Mutating a nanobody against a YCII-related domain

A surface that mixes charged and nonpolar side chains poses a double problem: a binder must cover the nonpolar groups closely while repaying the polar ones for the water they lose. The site studied here, on a YCII-related domain-containing protein from a Verrucomicrobiota bacterium, was such a surface, with acidic, aliphatic and aromatic residues on helices bordered by loops and strands. All structures and outcomes below were computed, and none was measured in an experiment.

Target sequence: MYVLRLVPRLYSDSNWTKEDETVLERHFARFQEATKSGQLILAGRTKEPGDKTFGIAIFEAPDETAARAFMQADPAVAGGLMTAELHPFAVALERKNP

Starting nanobody sequence: QVQLVETGGGLVQAGGSLRLSCATSGFTIGTSWLGWYRQAPGKERELVASIFIGISIEYADSVKGRFTISRDNAKNTISLEMNSLKPDDTAVYYCNIISYSNPGEENWGQGTQVTVSS

In silico complex, binder last:
């Protein structure tokens, strides 16, 4: 699992550049592909206002090195839109069908 | 300041078409969640169509194949093309934006009336 937070420049809609929009599109496209392959189990964002909102990505990786590489390759992280923090994570409960 | 204004509603015969437009200001619609909702008298507001970052488009089952949501980032407008209209489509239609920077704030227009006569 990794936690995503916007960099402070992006707390205001008016500060988004067209380059930032392109990077965000790549971020979501990557998540859509990872969901289809089964690597990404769940991704979402809190509906908290402003600087309090955060995203989560819950995913499978064979080890911590692969998990960190997956997080660091996120276009939003590599492109400087978001910071990310990796957390080892175990699924305790999951509903049968999403 | 942030604003949303719906236009394009009106009275139309069953089988007819309408195009709704939502003029927006103060948003980056290219990174936002964009939606059209409707509310008939005595009913709850329901999602009709949504578009997220241009890659995820969803429709209510009752409108699939008849309605098309689109956006124009250069004009800051969100559109709903409505074809093959039915009396059951009669409602006030609202556009909705949730910005990427502040997903806790829901932004709604005042709505536009759509009336489909049999």
């Amino acid at each position: 699992m990794y936690v995503l937070r916007l960099v402070p420049r992006l707390y205001s809609d008016s500060n988004w550049t067209k380059e930032d929009e392109t990077v965000l599109e790549r971020h979501f496209a990557r998540f859509q592909e990872a969901t289809k392959s089964g690597q990404l189990i769940l991704a979402g964002r809190t509906k908290e206002p402003g600087d309090k909102t955060f995203g989560i990505a819950i995913f499978e990786a064979p080890d911590e090195t692969a998990a960190r590489a997956f997080m660091q390759a996120d276009p939003a992280v590599a492109g400087g839109l978001m910071t990310a923090e990796l957390h080892p994570f175990a699924v305790a409960l999951e509903r049968k069908n999403p | 300041q942030v604003q949303l204004v719906e236009t394009g509603g009106g009275l139309v015969q069953a089988g007819g078409s309408l195009r709704l437009s939502c003029a927006t200001s103060g948003f980056t619609i290219g990174t936002s969640w964009l939606g059209w909702y409707r509310q008939a008298p005595g009913k709850e507001r329901e999602l009709v169509a949504s578009i997220f970052i241009g890659i995820s488009i969803e429709y209510a089952d009752s409108v699939k194949g008849r309605f098309t949501i689109s956006r124009d980032n250069a004009k800051n407008t969100i559109s709903l093309e409505m074809n093959s209209l039915k009396p059951d489509d009669t409602a006030v239609y609202y556009c909705n934006i949730i910005s990427y920077s502040n997903p806790g704030e829901e932004n709604w227009g005042q709505g536009t009336q759509v009336t489909v006569s049999s």

Residues were numbered sequentially along each chain, without an antibody numbering scheme. At the start, the nanobody's CDR1 loop lay against the target's Asp13, Trp16 and Glu21, CDR2 lay along the helix bearing Phe28, and CDR3 reached between Trp16 and Arg45. A script chose the mutations, always in the nanobody, and each variant was compared with the best design so far.

Round 1 introduced Ser101Asn + Asn102Ile in CDR3. Ser101 had packed against the target's Tyr11 and Asp13 and hydrogen-bonded to Asp13, Trp16 and the Leu10 backbone, whereas Asn102 only grazed the target around Glu48. Predicted affinity was far lower. The variant could not be placed reliably on the target, perhaps because the longer asparagine did not fit where the serine hydroxyl had.

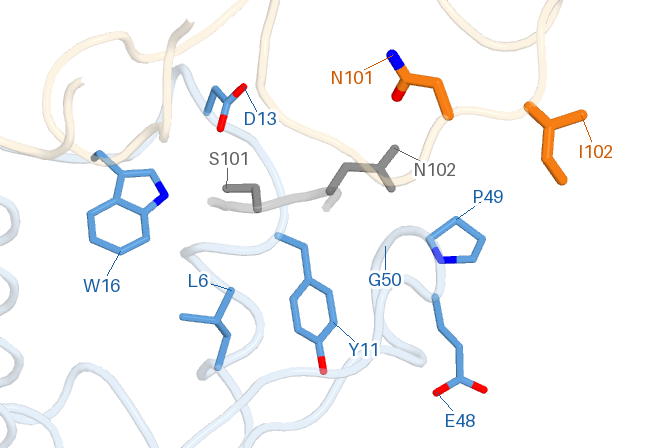
Ser101Asn + Asn102Ile overlaid on the earlier pose near Tyr11, Asp13 and Trp16, with old side chains gray, new ones orange and target residues blue. The close-ups each come from a single predicted structure, whose polar contacts are dashed; the text follows the consensus of the predictions, so the two can differ.

Round 2 tested Ile55Val + Ser101Gly + Asn102Thr, changing the same CDR3 pair and a CDR2 isoleucine that rested on the target's Phe28, Ala29 and Gln32. The variant ranked far lower, and no dependable complex emerged. Glycine has no side chain to form hydrogen bonds and makes a loop more flexible, either of which could have contributed.

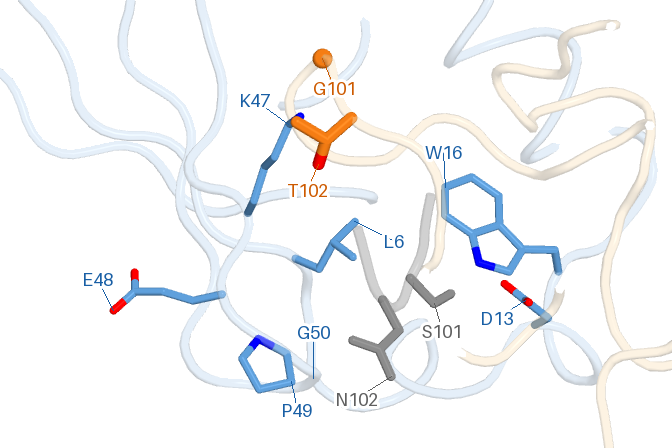
Ser101Gly and Asn102Thr overlaid on the earlier pose near Asp13, Trp16 and Glu48.

Tyr100Phe + Pro103Glu followed in round 3, both in CDR3. Tyr100 had nestled among the target's Leu6, Trp16, Leu24, Arg45 and Met82, with a backbone hydrogen bond to Arg45, and Pro103 had lain against Lys47 and Thr53. The modelled interaction became much weaker, leaving the binding geometry uncertain. The loss of the tyrosine hydroxyl could not be separated from the exchange of a rigid proline for a flexible acid.

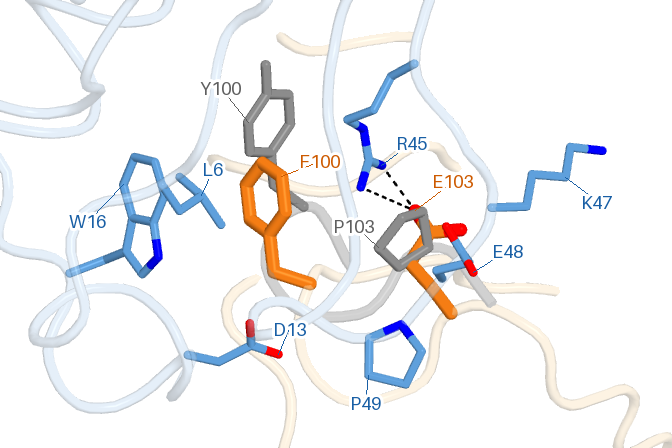
Tyr100Phe + Pro103Glu with the target's Leu6, Asp13, Trp16, Arg45 and Lys47.

In round 4, Ser101Tyr + Asn102Arg placed large side chains at the hydrogen-bonding serine and its loosely engaged neighbor. Predicted affinity decreased sharply, again without a credible pose. An aromatic ring probably could not deliver its hydroxyl to partners that had been within reach of a serine.

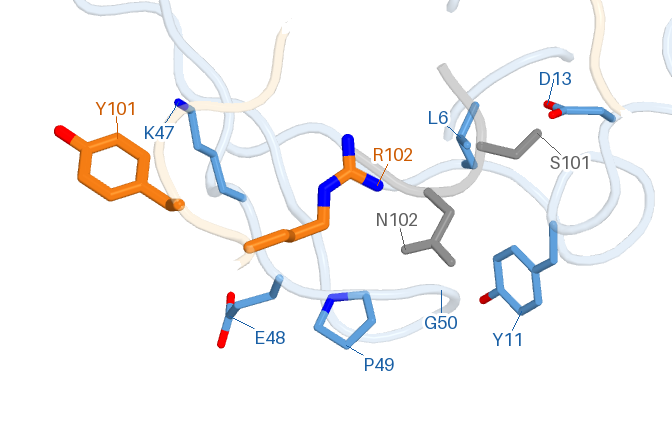
Ser101Tyr + Asn102Arg overlaid on the earlier pose near Tyr11, Asp13 and Glu48.

Round 5 made Phe27Leu + Phe52Val. In CDR1, Phe27 had brushed the target's Asp13, and in CDR2, Phe52 had packed against the target's Phe28. Predicted affinity was essentially unchanged, and the starting design was retained. The smaller residues kept these contacts, although the nanobody's Thr28 slipped from Glu21 and its Ile55 from Gln32. Neither position appeared to require an aromatic ring.

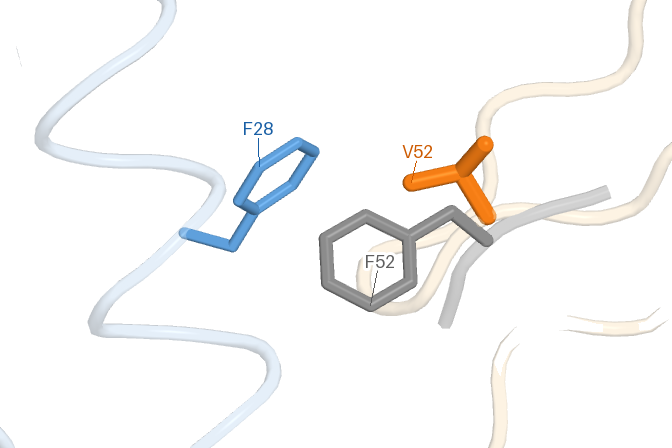
Phe52Val beside the target's Phe28.

Round 6 altered CDR1 with Gly26Ser + Thr28Arg + Gly30Arg. Thr28 had hydrogen-bonded to the backbone of the target's Asp13 and leaned on Glu21, while Gly26 had skimmed Asp13 and Gly30 had skimmed Glu21 and Glu25. Predicted affinity was higher, and this variant became the best design so far. Arg28 formed a salt bridge with Glu21 and hydrogen bonds to the backbones of Asp13 and Trp16. Arg30 formed salt bridges with Glu21 and Glu25 and a hydrogen bond to Thr22. Ser26 made no lasting contact, and the nanobody's Thr31 left Trp16. Long cationic side chains meeting an acidic helix face offered the likeliest explanation, although no mutation was tested alone.

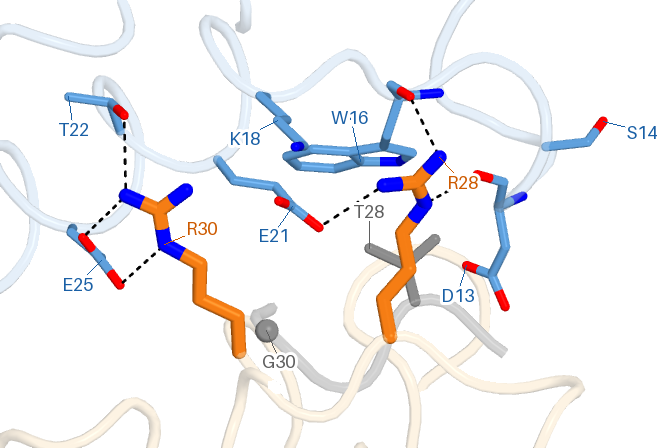
Thr28Arg and Gly30Arg with the target's Asp13, Trp16, Glu21, Thr22 and Glu25.

Round 7 applied Arg28Lys + Arg30Lys + Pro103Tyr to the arginines paired with those glutamates and to the proline, which now touched the target's Arg45, Lys47 and Thr53. The set was predicted to diminish binding severely, and no trustworthy pose was found. Lysine keeps the charge but lacks arginine's broad hydrogen-bonding group; equally, the bulky tyrosine might have distorted CDR3.

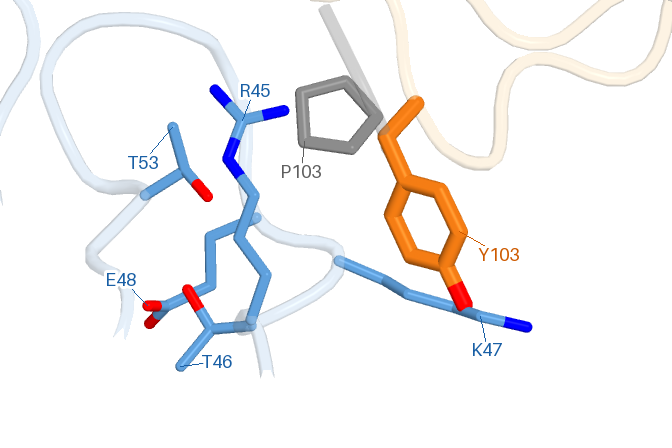
Pro103Tyr overlaid on the earlier pose near Arg45, Lys47 and Thr53.

Ile55Val + Tyr100Phe + Ser101Pro came in round 8. Ile55 had contacted the target's Phe28 and Gln32, Tyr100 had filled its pocket and now also reached Phe28, and Ser101 had retained its hydrogen bonds. Predicted affinity fell steeply, and the nanobody's placement was unresolved. Proline lacks a hydroxyl and constrains the backbone, so it may have been disruptive regardless of the two conservative changes.

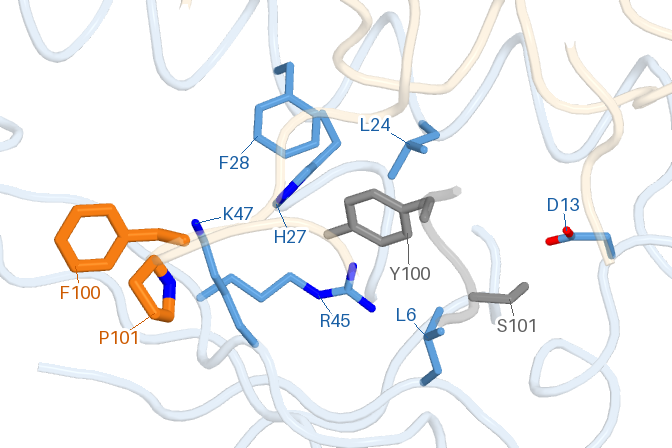
Tyr100Phe and Ser101Pro overlaid on the earlier pose near Leu6, Asp13, Leu24 and Arg45.

Round 9 combined Ser99Asn + Ser101Gly + Asn102Tyr. Both serines had hydrogen-bonded to the target's Asp13, and Asn102 had lain just within reach of Tyr11 and Gly50. This variant ranked far lower and had no convincing pose. Removing the small hydroxyl donors around Asp13 plausibly left its carboxylate poorly satisfied.

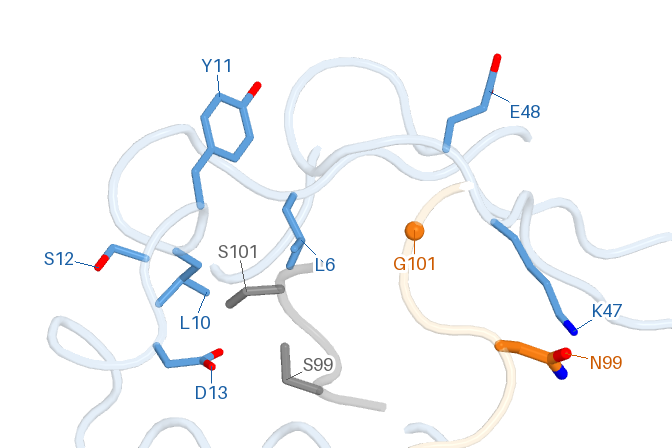
Ser101Gly and Ser99Asn overlaid on the earlier pose near Leu10, Tyr11 and Asp13.

In round 10, Ile29Val + Leu34Gly shortened two CDR1 residues that had no persistent contact with the target. The modelled interaction grew stronger, and both mutations were carried forward. Neither new residue engaged the target, but the nanobody's Phe27 settled onto Asp13, and Arg28 packed against Glu21 while giving up its backbone hydrogen bonds and its packing on Trp16. The loop may have shifted, but the contacts did not explain the gain.

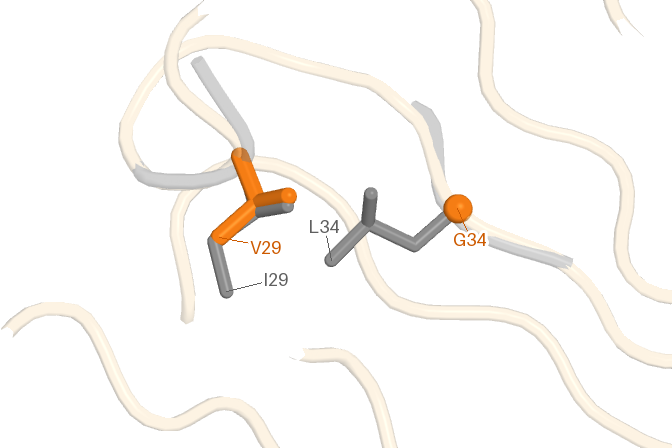
Ile29Val + Leu34Gly, with no target residue near enough to be drawn.

Round 11 tried Ser26Thr + Tyr100Trp + Gly104Ala. Tyr100 had occupied the pocket lined by the target's Leu6, Trp16, Leu24 and Met82, whereas Ser26 had been marginally in contact with Asp13, and Gly104 with Lys47 and Glu48. Predicted affinity was much lower. Trp100 kept most of the tyrosine's partners but missed Leu6, Ala104 packed against Glu48 and Pro49, and Thr26 remained peripheral. The nanobody also lost the Ser99 hydrogen bond to Asp13 and the recently gained packing of Phe27 and Arg28. The wider indole may have seated less deeply and displaced its neighbors.

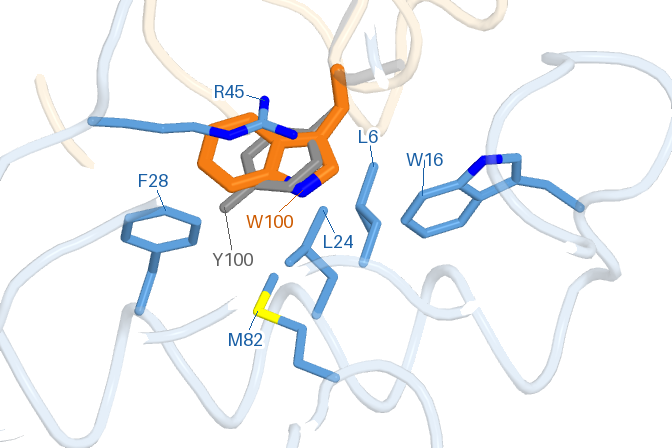
Tyr100Trp among the target's Leu6, Trp16, Leu24, Phe28, Arg45 and Met82.

Round 12 introduced Ile55Lys + Glu105Lys. Ile55 had packed on the target's Phe28 and made a backbone hydrogen bond to Gln32, while Glu105, in CDR3, had no stable partner on the target. The pair was predicted to boost binding and joined the best design so far. Neither lysine held a contact. Elsewhere, the nanobody's Ser56 moved onto Phe28, and Arg28 and Arg30 hydrogen-bonded to the backbones of Trp16 and Lys18, respectively. Tyr100 left Phe28, and the framework residue Arg71 lost its salt bridge with Glu25. Added positive charge might have suited this acidic site at a distance, but no direct contact accounted for the result.

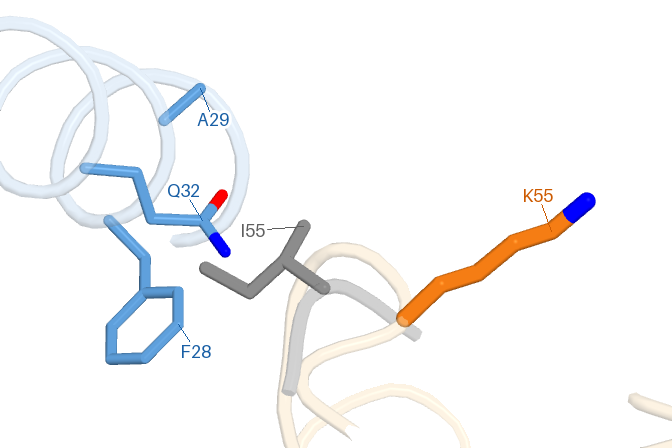
Ile55Lys near the target's Phe28, Ala29 and Gln32.

Tyr100Ile + Pro103Ser, in round 13, replaced the pocket tyrosine and the proline lying on the target's Arg45 and Thr53. Predicted affinity decreased greatly. Ile100 touched Phe28 but reached neither Leu6 nor Met82, and Ser103 hydrogen-bonded to Asp13. The nanobody's Asn102 gained contacts from Arg45 to Lys47, while Ser101 lost its bonds to Leu10 and Trp16 and Ser56 left Phe28. An underfilled pocket and a rearranged loop were both plausible causes.

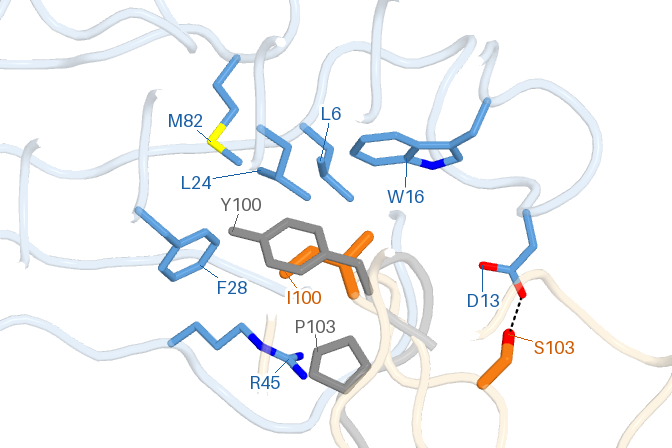
Tyr100Ile + Pro103Ser with the target's Leu6, Asp13, Trp16, Arg45 and Met82.

Round 14 tested Arg28Asn + Ser56Met. Arg28 had paired with the target's Glu21 and bonded to the Trp16 backbone, and Ser56 had rested on Phe28. The variant ranked about level, so neither mutation was kept. Asn28 hydrogen-bonded to Glu21, Met56 covered Phe28 and Gln32, and Tyr100 regained Phe28. Either a neutral donor sufficed at position 28 or the added packing offset the lost salt bridge.

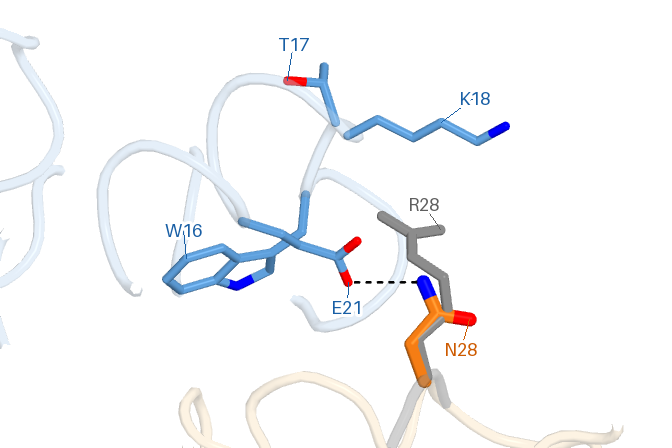
Arg28Asn beside the target's Trp16, Thr17, Lys18 and Glu21.

Round 15 made Arg28Tyr + Ile53Thr + Ser101Asp, changing the arginine at the target's Glu21, a CDR2 isoleucine packed against Leu24, Glu25 and Phe28, and the serine bonded to Asp13. The modelled interaction weakened drastically, and no pose could be trusted. Aspartate would have brought a like charge toward Asp13, while threonine would have covered the helix less well.

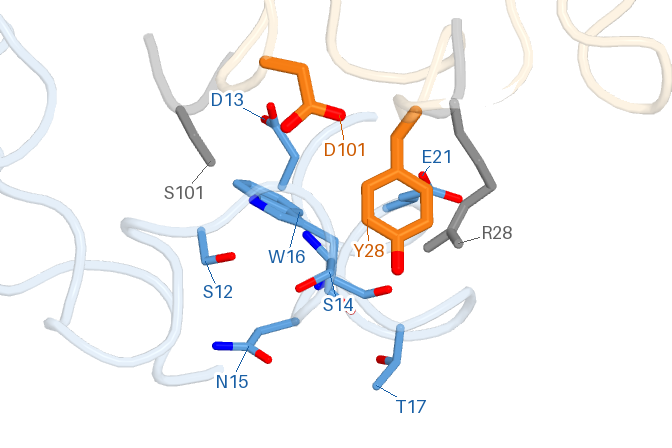
Ser101Asp and Arg28Tyr overlaid on the earlier pose near Asp13, Trp16 and Glu21.

In round 16, Gly54Arg + Pro103Glu replaced a CDR2 glycine at the fringe of the target's Gln32 and the proline on Arg45 and Thr53. Predicted affinity was far lower. Arg54 packed along Phe28, Ala29 and Gln32 and hydrogen-bonded to Gln32. Glu103 touched Ser12 and bonded to the Asp13 backbone, but sat near that residue's negative charge, and Ser101 again lost Leu10 and Trp16. This echo of round 13 suggested that proline had held CDR3 in the shape Ser101 required.

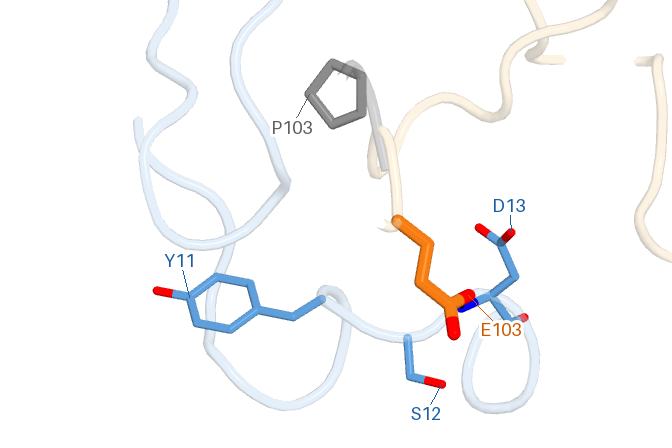
Pro103Glu near Tyr11, Ser12 and Asp13, with the old binder overlaid on the new pose.

The best design overall was that of round 12, carrying Gly26Ser + Thr28Arg + Ile29Val + Gly30Arg + Leu34Gly + Ile55Lys + Glu105Lys. It ranked far higher than the starting nanobody, and its interface was predicted with confidence.

Final nanobody sequence: QVQLVETGGGLVQAGGSLRLSCATSSFRVRTSWGGWYRQAPGKERELVASIFIGKSIEYADSVKGRFTISRDNAKNTISLEMNSLKPDDTAVYYCNIISYSNPGKENWGQGTQVTVSS

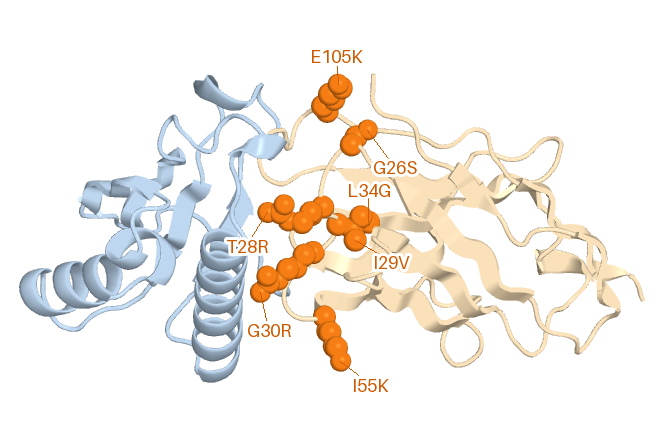
The final complex, with the target pale blue, the nanobody pale orange and side chains differing from the start as orange spheres.

Taken together, the predictions favored a CDR3 with tyrosine at position 100, filling the target's pocket of Leu6, Trp16, Leu24, Arg45 and Met82, small hydroxyl side chains at 99 and 101 facing Asp13, and proline at 103. Every variant that altered one of these ranked far lower, although each carried other mutations too. In CDR1 they favored arginine at 30, facing the target's Glu21 and Glu25, and arginine or possibly a neutral hydrogen-bond donor at 28. In CDR2 they were consistent with nonpolar cover for the target's Leu24 and Phe28 from positions 52 and 53, with no need for a ring at 52. The models argued against resizing the pocket tyrosine, bringing acidic side chains near Asp13, or adding contacts at the expense of the Ser101 hydrogen bonds.